# Shaping a nanobody against a cyanobacterial YbjN domain

A tyrosine in a loop near the C terminus is the landmark of this site on the target, a YbjN domain-containing protein from Cyanophyceae. Beside it lie strands with exposed hydrophobic side chains, bordered by acidic loops.

Target sequence: MGIFGDLIEGVGSLLGNKQDNEVSVGSYIQIVEALLKELGVDIKESRLDLESKNDRGWVIQKGSAQIIILIAENDEDDDPTIEVVSPILKLPSQNILPFYRRCLELNRGLIGCAVCVSEDKVLVRAEIPLSGLSLESIALMIFNVAGAADQLDDELAEEFGAKLYDES

Starting nanobody (VHH): EVQLVESGGGLVQPGGSLRLSCAASGRTFLLNAMGWFRQAPGQEREFVALIRWSGGSTDYSDSAKGRFTISRDNAKNTVYLQMNSLKPEDTGVYFCAAEFFVLRRFAYWGQGTQVTVSS

A model of the two together, with the target as the first chain:
Amino acid sequence: MGIFGDLIEGVGSLLGNKQDNEVSVGSYIQIVEALLKELGVDIKESRLDLESKNDRGWVIQKGSAQIIILIAENDEDDDPTIEVVSPILKLPSQNILPFYRRCLELNRGLIGCAVCVSEDKVLVRAEIPLSGLSLESIALMIFNVAGAADQLDDELAEEFGAKLYDES
Amino acid sequence: EVQLVESGGGLVQPGGSLRLSCAASGRTFLLNAMGWFRQAPGQEREFVALIRWSGGSTDYSDSAKGRFTISRDNAKNTVYLQMNSLKPEDTGVYFCAAEFFVLRRFAYWGQGTQVTVSS
């Protein structure tokens, strides 16, 4: 946290005097891009072209893991959210029950994220409403998902004979 | 990396038909759905139709219902948009698009194919 504490202090000064009862998606986009720049990410290469101009997405790489960040403005009835996700595996074709059990047990120990299944893919995911979310919380989301994804993809693939999400 | 390549655009008279094709290649296991958006000059891209990867269910914009049919060839990772009873207001660049399963958002786009409906 020391290395990122300096970043957080710098960016936090831009937000410290503002009180905003409505979530400002633009300011959170600036926070995410500032964090990604500090991590050495080429912002232009990381941005996704999404169908809605109200949504913003980025793709980054950490080790073997692909990390996707989405800020979604959602419908008027729902708060805007930030989602951090990493696909890790194709769902194993055998030993499904032990695999699901293993994921549930892992989730008890994960901080700020979870192992999930979406159709035939396994992913690590966190999603939080933007309202009141600090720069530190956003940085932790990214690090928690990235760390878990990077550690677990090879471990679970080996343990269950599963293919990584990007294998044919 | 997912790549989408469209074909089948062209000039057609009102009331005519066109069939658009889109072939997906690369890491297609990342996709939940494929579909079509269109963009007239000076306008934002608007949804036309989609077909889901699992189950093959479809959805259409109001302007497309009854006139357009989306279909899929699973073996070729290719989707088709059959456009019938074309109107001048259907003119635009048609983009093949694919929904990224992680985000449940369309995030992969082709370069577009021009459809022009004029007399």

Structures and changes in binding here are all computed, not measured. Numbering runs sequentially along each chain and follows no antibody scheme.

Initially, the binder's CDR1 rests against that tyrosine, Tyr165, while CDR3 covers target Ile68, Leu70, Val85, Pro87 and Leu123. Binder Phe106 and several framework residues hold the target loop from Asp49 to Lys53.

## Design 1: L103T

The predicted effect of L103T on binding is strongly unfavorable. Binder Leu103, in CDR3, sits against target Ile68 and Leu70, whereas the threonine variant cannot be placed reliably. A small, polar side chain is probably a poor partner for these aliphatic residues. The starting sequence remains the current lead.

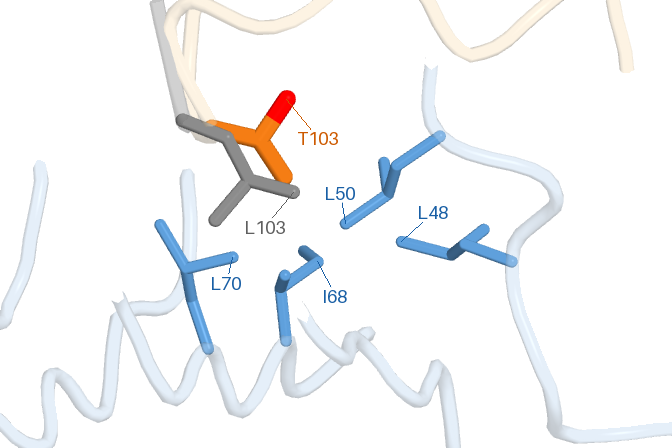
L103T, with the old side chain gray, the new one orange, and target Leu48, Leu50, Ile68 and Leu70 blue. The close-ups each come from a single predicted structure, whose polar contacts are dashed; only those that persist from model to model count as bonds in the text.

## Design 2: L30W+V102A

With L30W+V102A in place, predicted binding rises. In CDR1, Leu30 touches only target Tyr165, while tryptophan also reaches Pro87, Leu89 and Lys121. Its neighbor Phe29 gains target Lys90 and Asp120 and loses Asp166. In CDR3, shrinking Val102 to alanine keeps target Val85 but gives up Ile68 and Pro87.

The broad indole ring looks like the source of the gain, though this pair alone cannot establish that. Both substitutions carry forward.

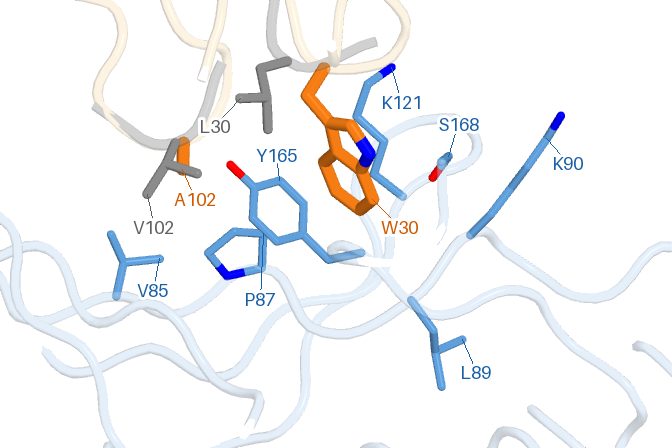
L30W+V102A among target residues including Val85, Pro87, Leu89, Lys121 and Tyr165.

## Design 3: R105H

R105H in the binder is predicted to weaken binding. Arg105, in CDR3, forms a salt bridge with target Asp55 and leans on Leu70. Histidine touches both, adds Leu50 and Glu51, and hydrogen bonds to the two acids. It is mostly uncharged, however, so the added contacts probably fail to repay the lost charge pairing. Arginine stays.

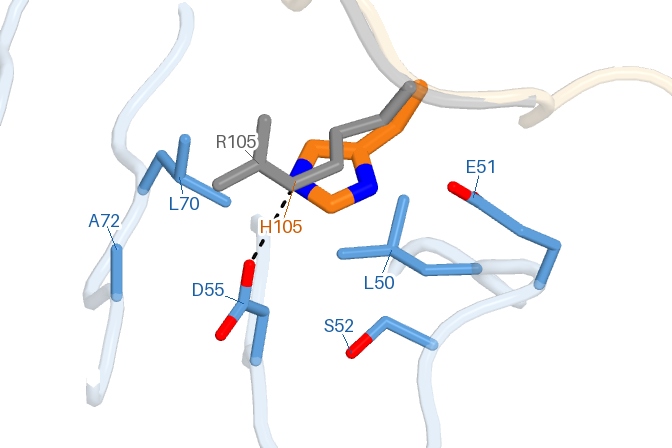
R105H beside target Leu50, Glu51, Asp55 and Leu70.

## Design 4: F29W+L103W

With F29W+L103W, affinity is expected to drop sharply. Binder Phe29 lies against target Lys90, Asp120 and Lys121; Trp29 instead meets Tyr165 and makes a backbone hydrogen bond to Lys121. Binder Trp103 keeps target Leu70 but trades Ile68 for Leu50, Asp55 and Ala72.

The nanobody also docks differently, suggesting that the added bulk does not fit the earlier arrangement. Neither substitution can be blamed individually, and neither is kept.

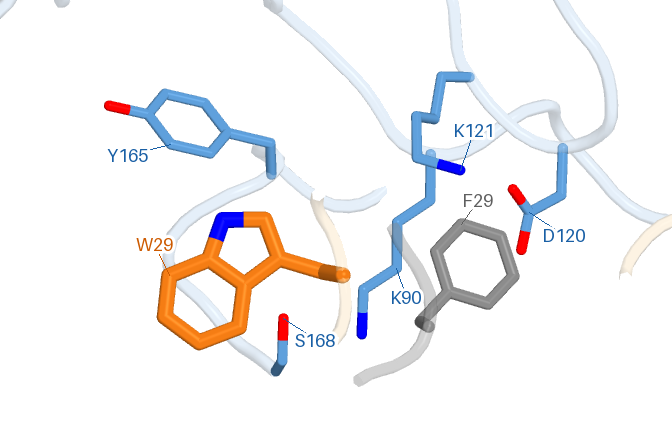
F29W near target Lys90, Asp120, Lys121 and Tyr165.

## Design 5: F101L

Versus the current lead, F101L is predicted to bind far worse. Phe101, in CDR3, contacts target Ser118, Lys121 and Leu123, and with leucine no dependable complex emerges. Hydrophobicity alone seems insufficient here, perhaps because a flat ring covers the lysine's carbon chain better. Phenylalanine stays.

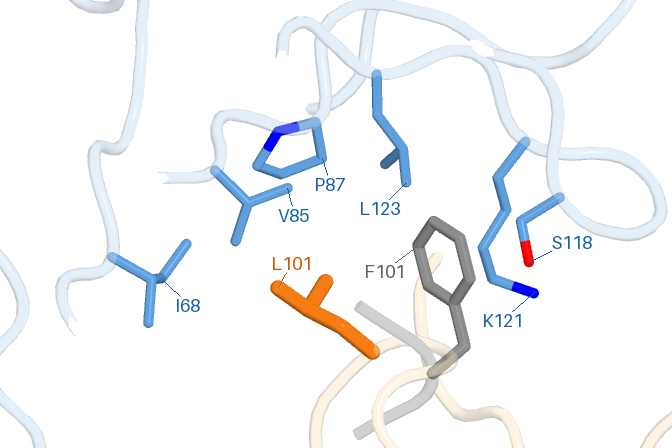
F101L with nearby target residues including Ser118, Lys121 and Leu123.

## Design 6: A102V

The computed effect of A102V on binding is favorable. Binder Ala102 reaches only target Val85, and restoring valine recovers Pro87, plausibly filling a small hydrophobic gap. This becomes the current lead. Since it differs from the start only by L30W, the earlier gain can now be credited to the tryptophan.

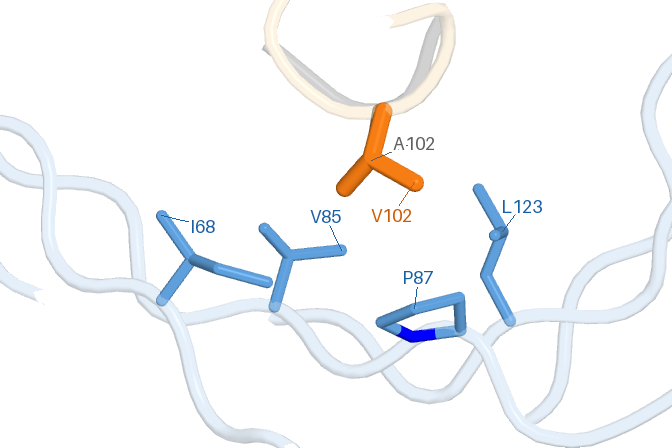
A102V facing target Ile68, Val85, Pro87 and Leu123.

## Design 7: R104V

With R104V in place, modelled binding falls steeply. Arg104, in CDR3, only grazes target Ser118. Valine makes no lasting contact, although binder Val102 gains target Ile68. The contacts do not explain so large a loss. Arginine may support the loop's shape or complement the acidic target, and it is retained.

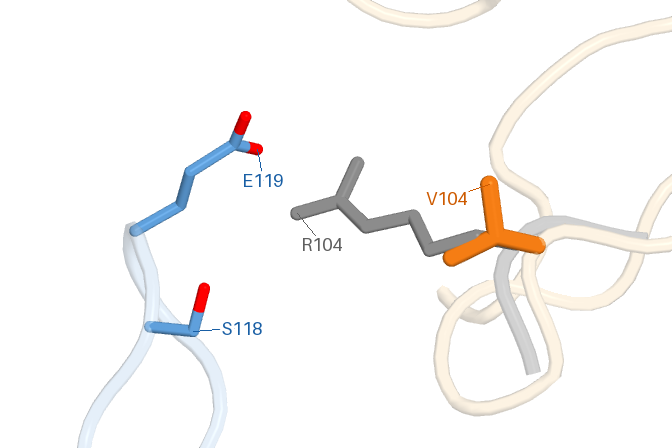
R104V near target Ser118 and Glu119.

## Design 8: F101Y+F106L

F101Y+F106L is predicted to weaken binding greatly. In the current lead, Phe101 meets target Ser118, Glu119 and Lys121, while Phe106, also in CDR3, lies on target Glu51 and hydrogen bonds to it through the backbone. The variant has no convincing placement. Either ring could help seat CDR3, but their effects are not separated here. Both substitutions are dropped.

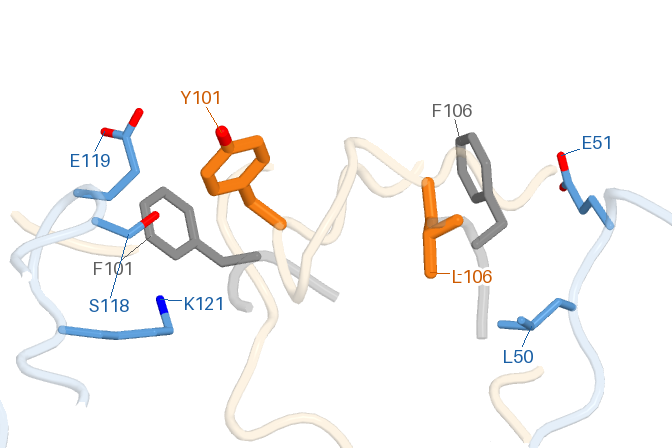
F101Y+F106L with target Leu50, Glu51, Ser118, Glu119 and Lys121.

## Design 9: F100D+F101L

Given F100D+F101L, affinity is expected to decrease greatly. Phe100, in CDR3, touches target Ile68 and Tyr165, and Phe101 covers the patch around target Lys121. Without these rings, the binding geometry is uncertain. Aspartate seems ill suited to a hydrophobic spot, but F101L is already very damaging alone, so the cost of F100D is unknown. The current lead stands.

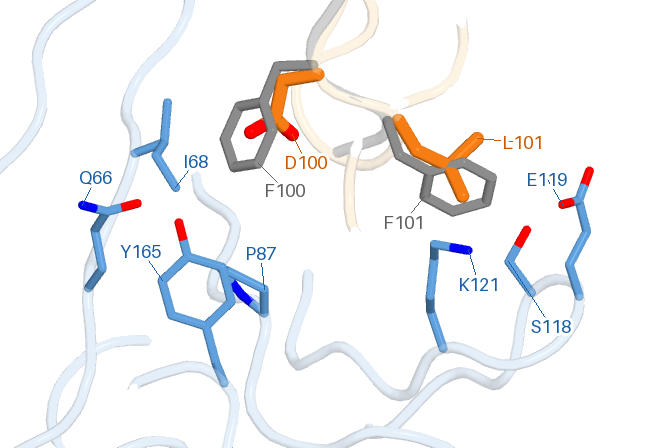
F100D+F101L laid onto the earlier design's pose, near target Ile68, Ser118, Glu119, Lys121 and Tyr165.

## Design 10: W30D+L103V

Versus the current lead, W30D+L103V is predicted to bind about equally well. Binder Asp30 replaces tryptophan's packing against target Pro87, Leu89, Lys121, Leu123 and Tyr165 with a hydrogen bond to Tyr165. Binder Val103 preserves the contacts with target Ile68 and Leu70.

Elsewhere, binder Arg27 loses target Tyr165 and Asp166, while binder Arg104 gains a hydrogen bond to target Ser118. Gains and losses may cancel, but each substitution's share is unclear. Neither is adopted.

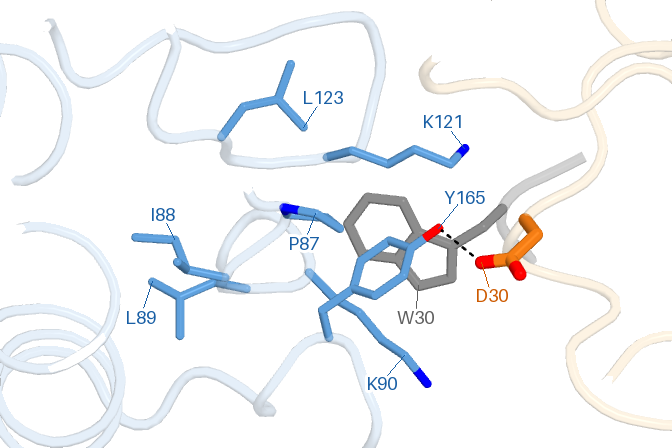
W30D amid target Pro87, Leu89, Lys121, Leu123 and Tyr165.

## Design 11: W30N

The predicted effect of W30N on binding is strongly unfavorable. Like aspartate, asparagine exchanges the ring's broad packing for a hydrogen bond to target Tyr165. Binder Phe29 also shifts its packing from target Asp120 and Lys121 to Tyr165.

Lost hydrophobic coverage is a plausible cause. If so, something in design 10, perhaps Val103 or aspartate's charge, offsets a similar loss. Tryptophan stays.

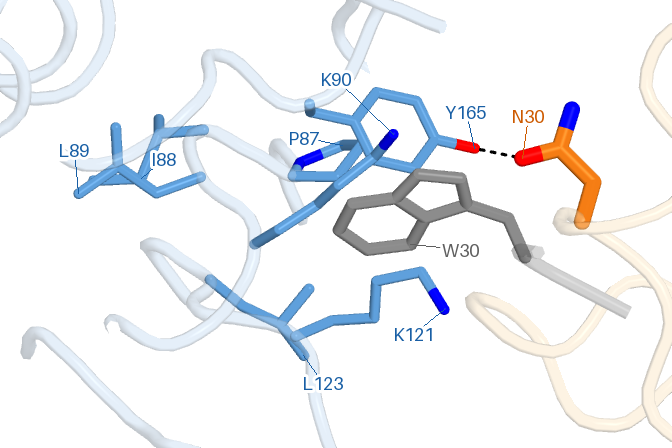
W30N amid target Pro87, Leu89, Lys121, Leu123 and Tyr165.

## Design 12: V102I

With V102I in place, computed binding falls sharply. Isoleucine keeps target Val85 and Pro87 and adds Ile68 and Leu123. However, binder Phe29 loses its backbone hydrogen bond to target Lys121, and binder Phe101 loses target Glu119. The extra carbon may overfill the space and displace neighboring contacts. Valine stays.

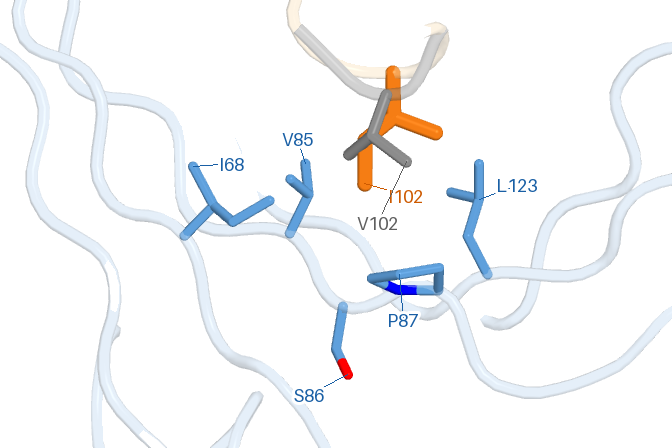
V102I facing target Ile68, Val85, Pro87 and Leu123.

## Design 13: F29N+F101Y

F29N+F101Y is modelled as greatly weakening binding. Binder Asn29 touches target Lys90 and makes a backbone hydrogen bond to it, but abandons Asp120 and Lys121. Binder Tyr101 keeps target Lys121 and trades Ser118 and Glu119 for Pro87. Both thus retreat from the same target turn, which may explain their joint cost. Neither carries forward.

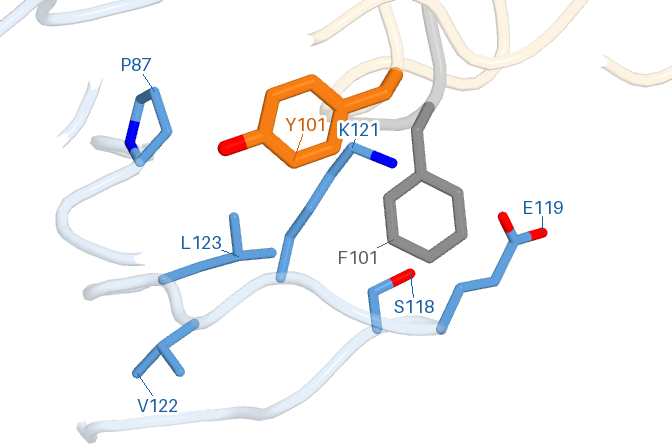
F101Y beside target Pro87, Ser118, Glu119 and Lys121.

## Design 14: L103I

With L103I, affinity is expected to increase. Binder Ile103 contacts target Ile68 and Leu70 just as leucine does, so the contact partners do not explain the gain. Branching nearer the backbone may improve the fit, provided the side chain is nonpolar, since similarly branched threonine fares badly. L103I joins the current lead.

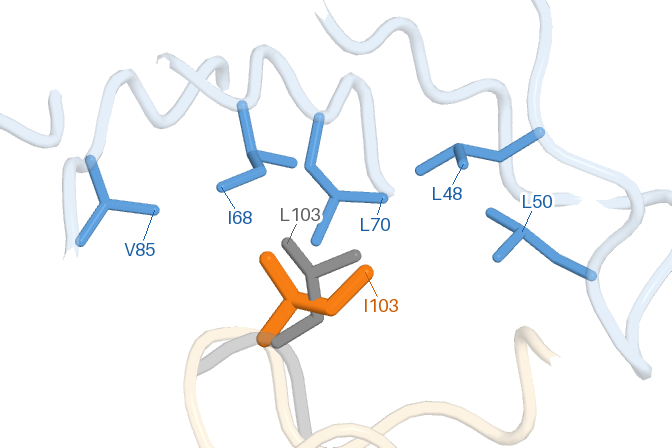
L103I near target Leu48, Leu50, Ile68, Leu70 and Val85.

## Design 15: R27W+F100P

Versus the current lead, R27W+F100P is predicted to bind far worse. In CDR1, Trp27 keeps arginine's contacts with target Tyr165 and Asp166 but loses Ser168. Binder Pro100 gives up target Ile68 and finds no steady partner. Proline may distort CDR3, and removing a positive charge near the acidic tail may also hurt. The effects are not separable, and both substitutions are dropped.

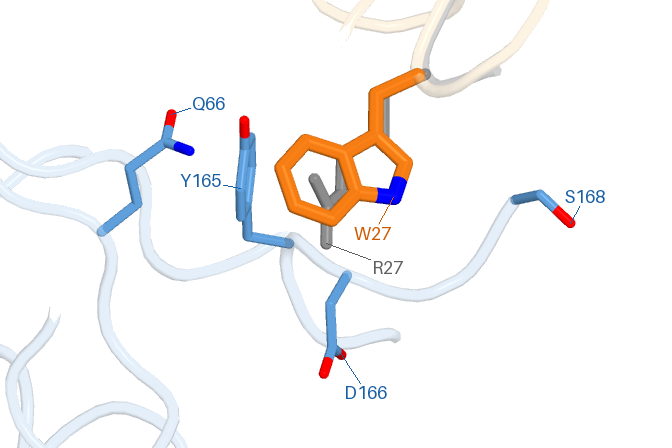
R27W near target Gln66, Tyr165, Asp166 and Ser168.

## What this target wants

The best overall is design 14, which carries L30W+L103I. It is predicted to bind far better than the start, with a confidently modelled interface.

Final sequence: EVQLVESGGGLVQPGGSLRLSCAASGRTFWLNAMGWFRQAPGQEREFVALIRWSGGSTDYSDSAKGRFTISRDNAKNTVYLQMNSLKPEDTGVYFCAAEFFVIRRFAYWGQGTQVTVSS

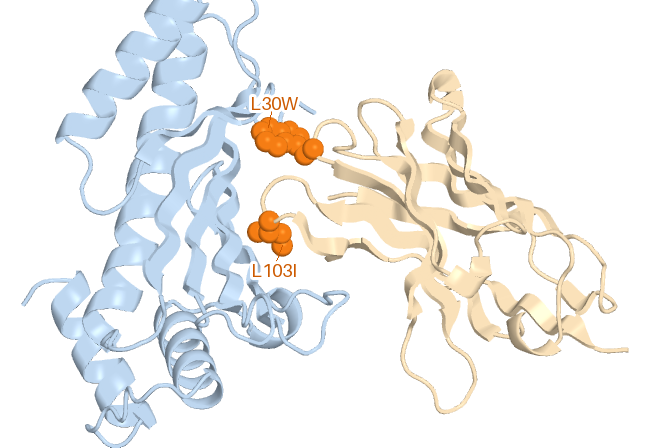
The final complex, with the target pale blue, the binder pale orange, and the L30W and L103I side chains as orange spheres.

The predictions favor a closely fitted hydrophobic CDR3: isoleucine at 103 against target Ile68 and Leu70, valine at 102 over Val85 and Pro87, and phenylalanine at 101 beside Lys121. In CDR1, they favor tryptophan at 30, spanning target Pro87, Leu89, Lys121 and Tyr165.

At the edges, they favor keeping binder Arg105 paired with target Asp55, and binder Arg104 despite its minimal contact. Binder Phe29, Phe100 and Phe106 are sensible to retain, though each is changed only in combination. The framework salt bridges, from Arg45 to target Asp49 and Glu44 to target Lys53, remain untested.

The predictions argue against threonine at 103, leucine at 101, asparagine at 30, and either shrinking or enlarging Val102. Extra contacts are no guarantee: His105 and Ile102 both touch more of the target, yet both lower predicted binding.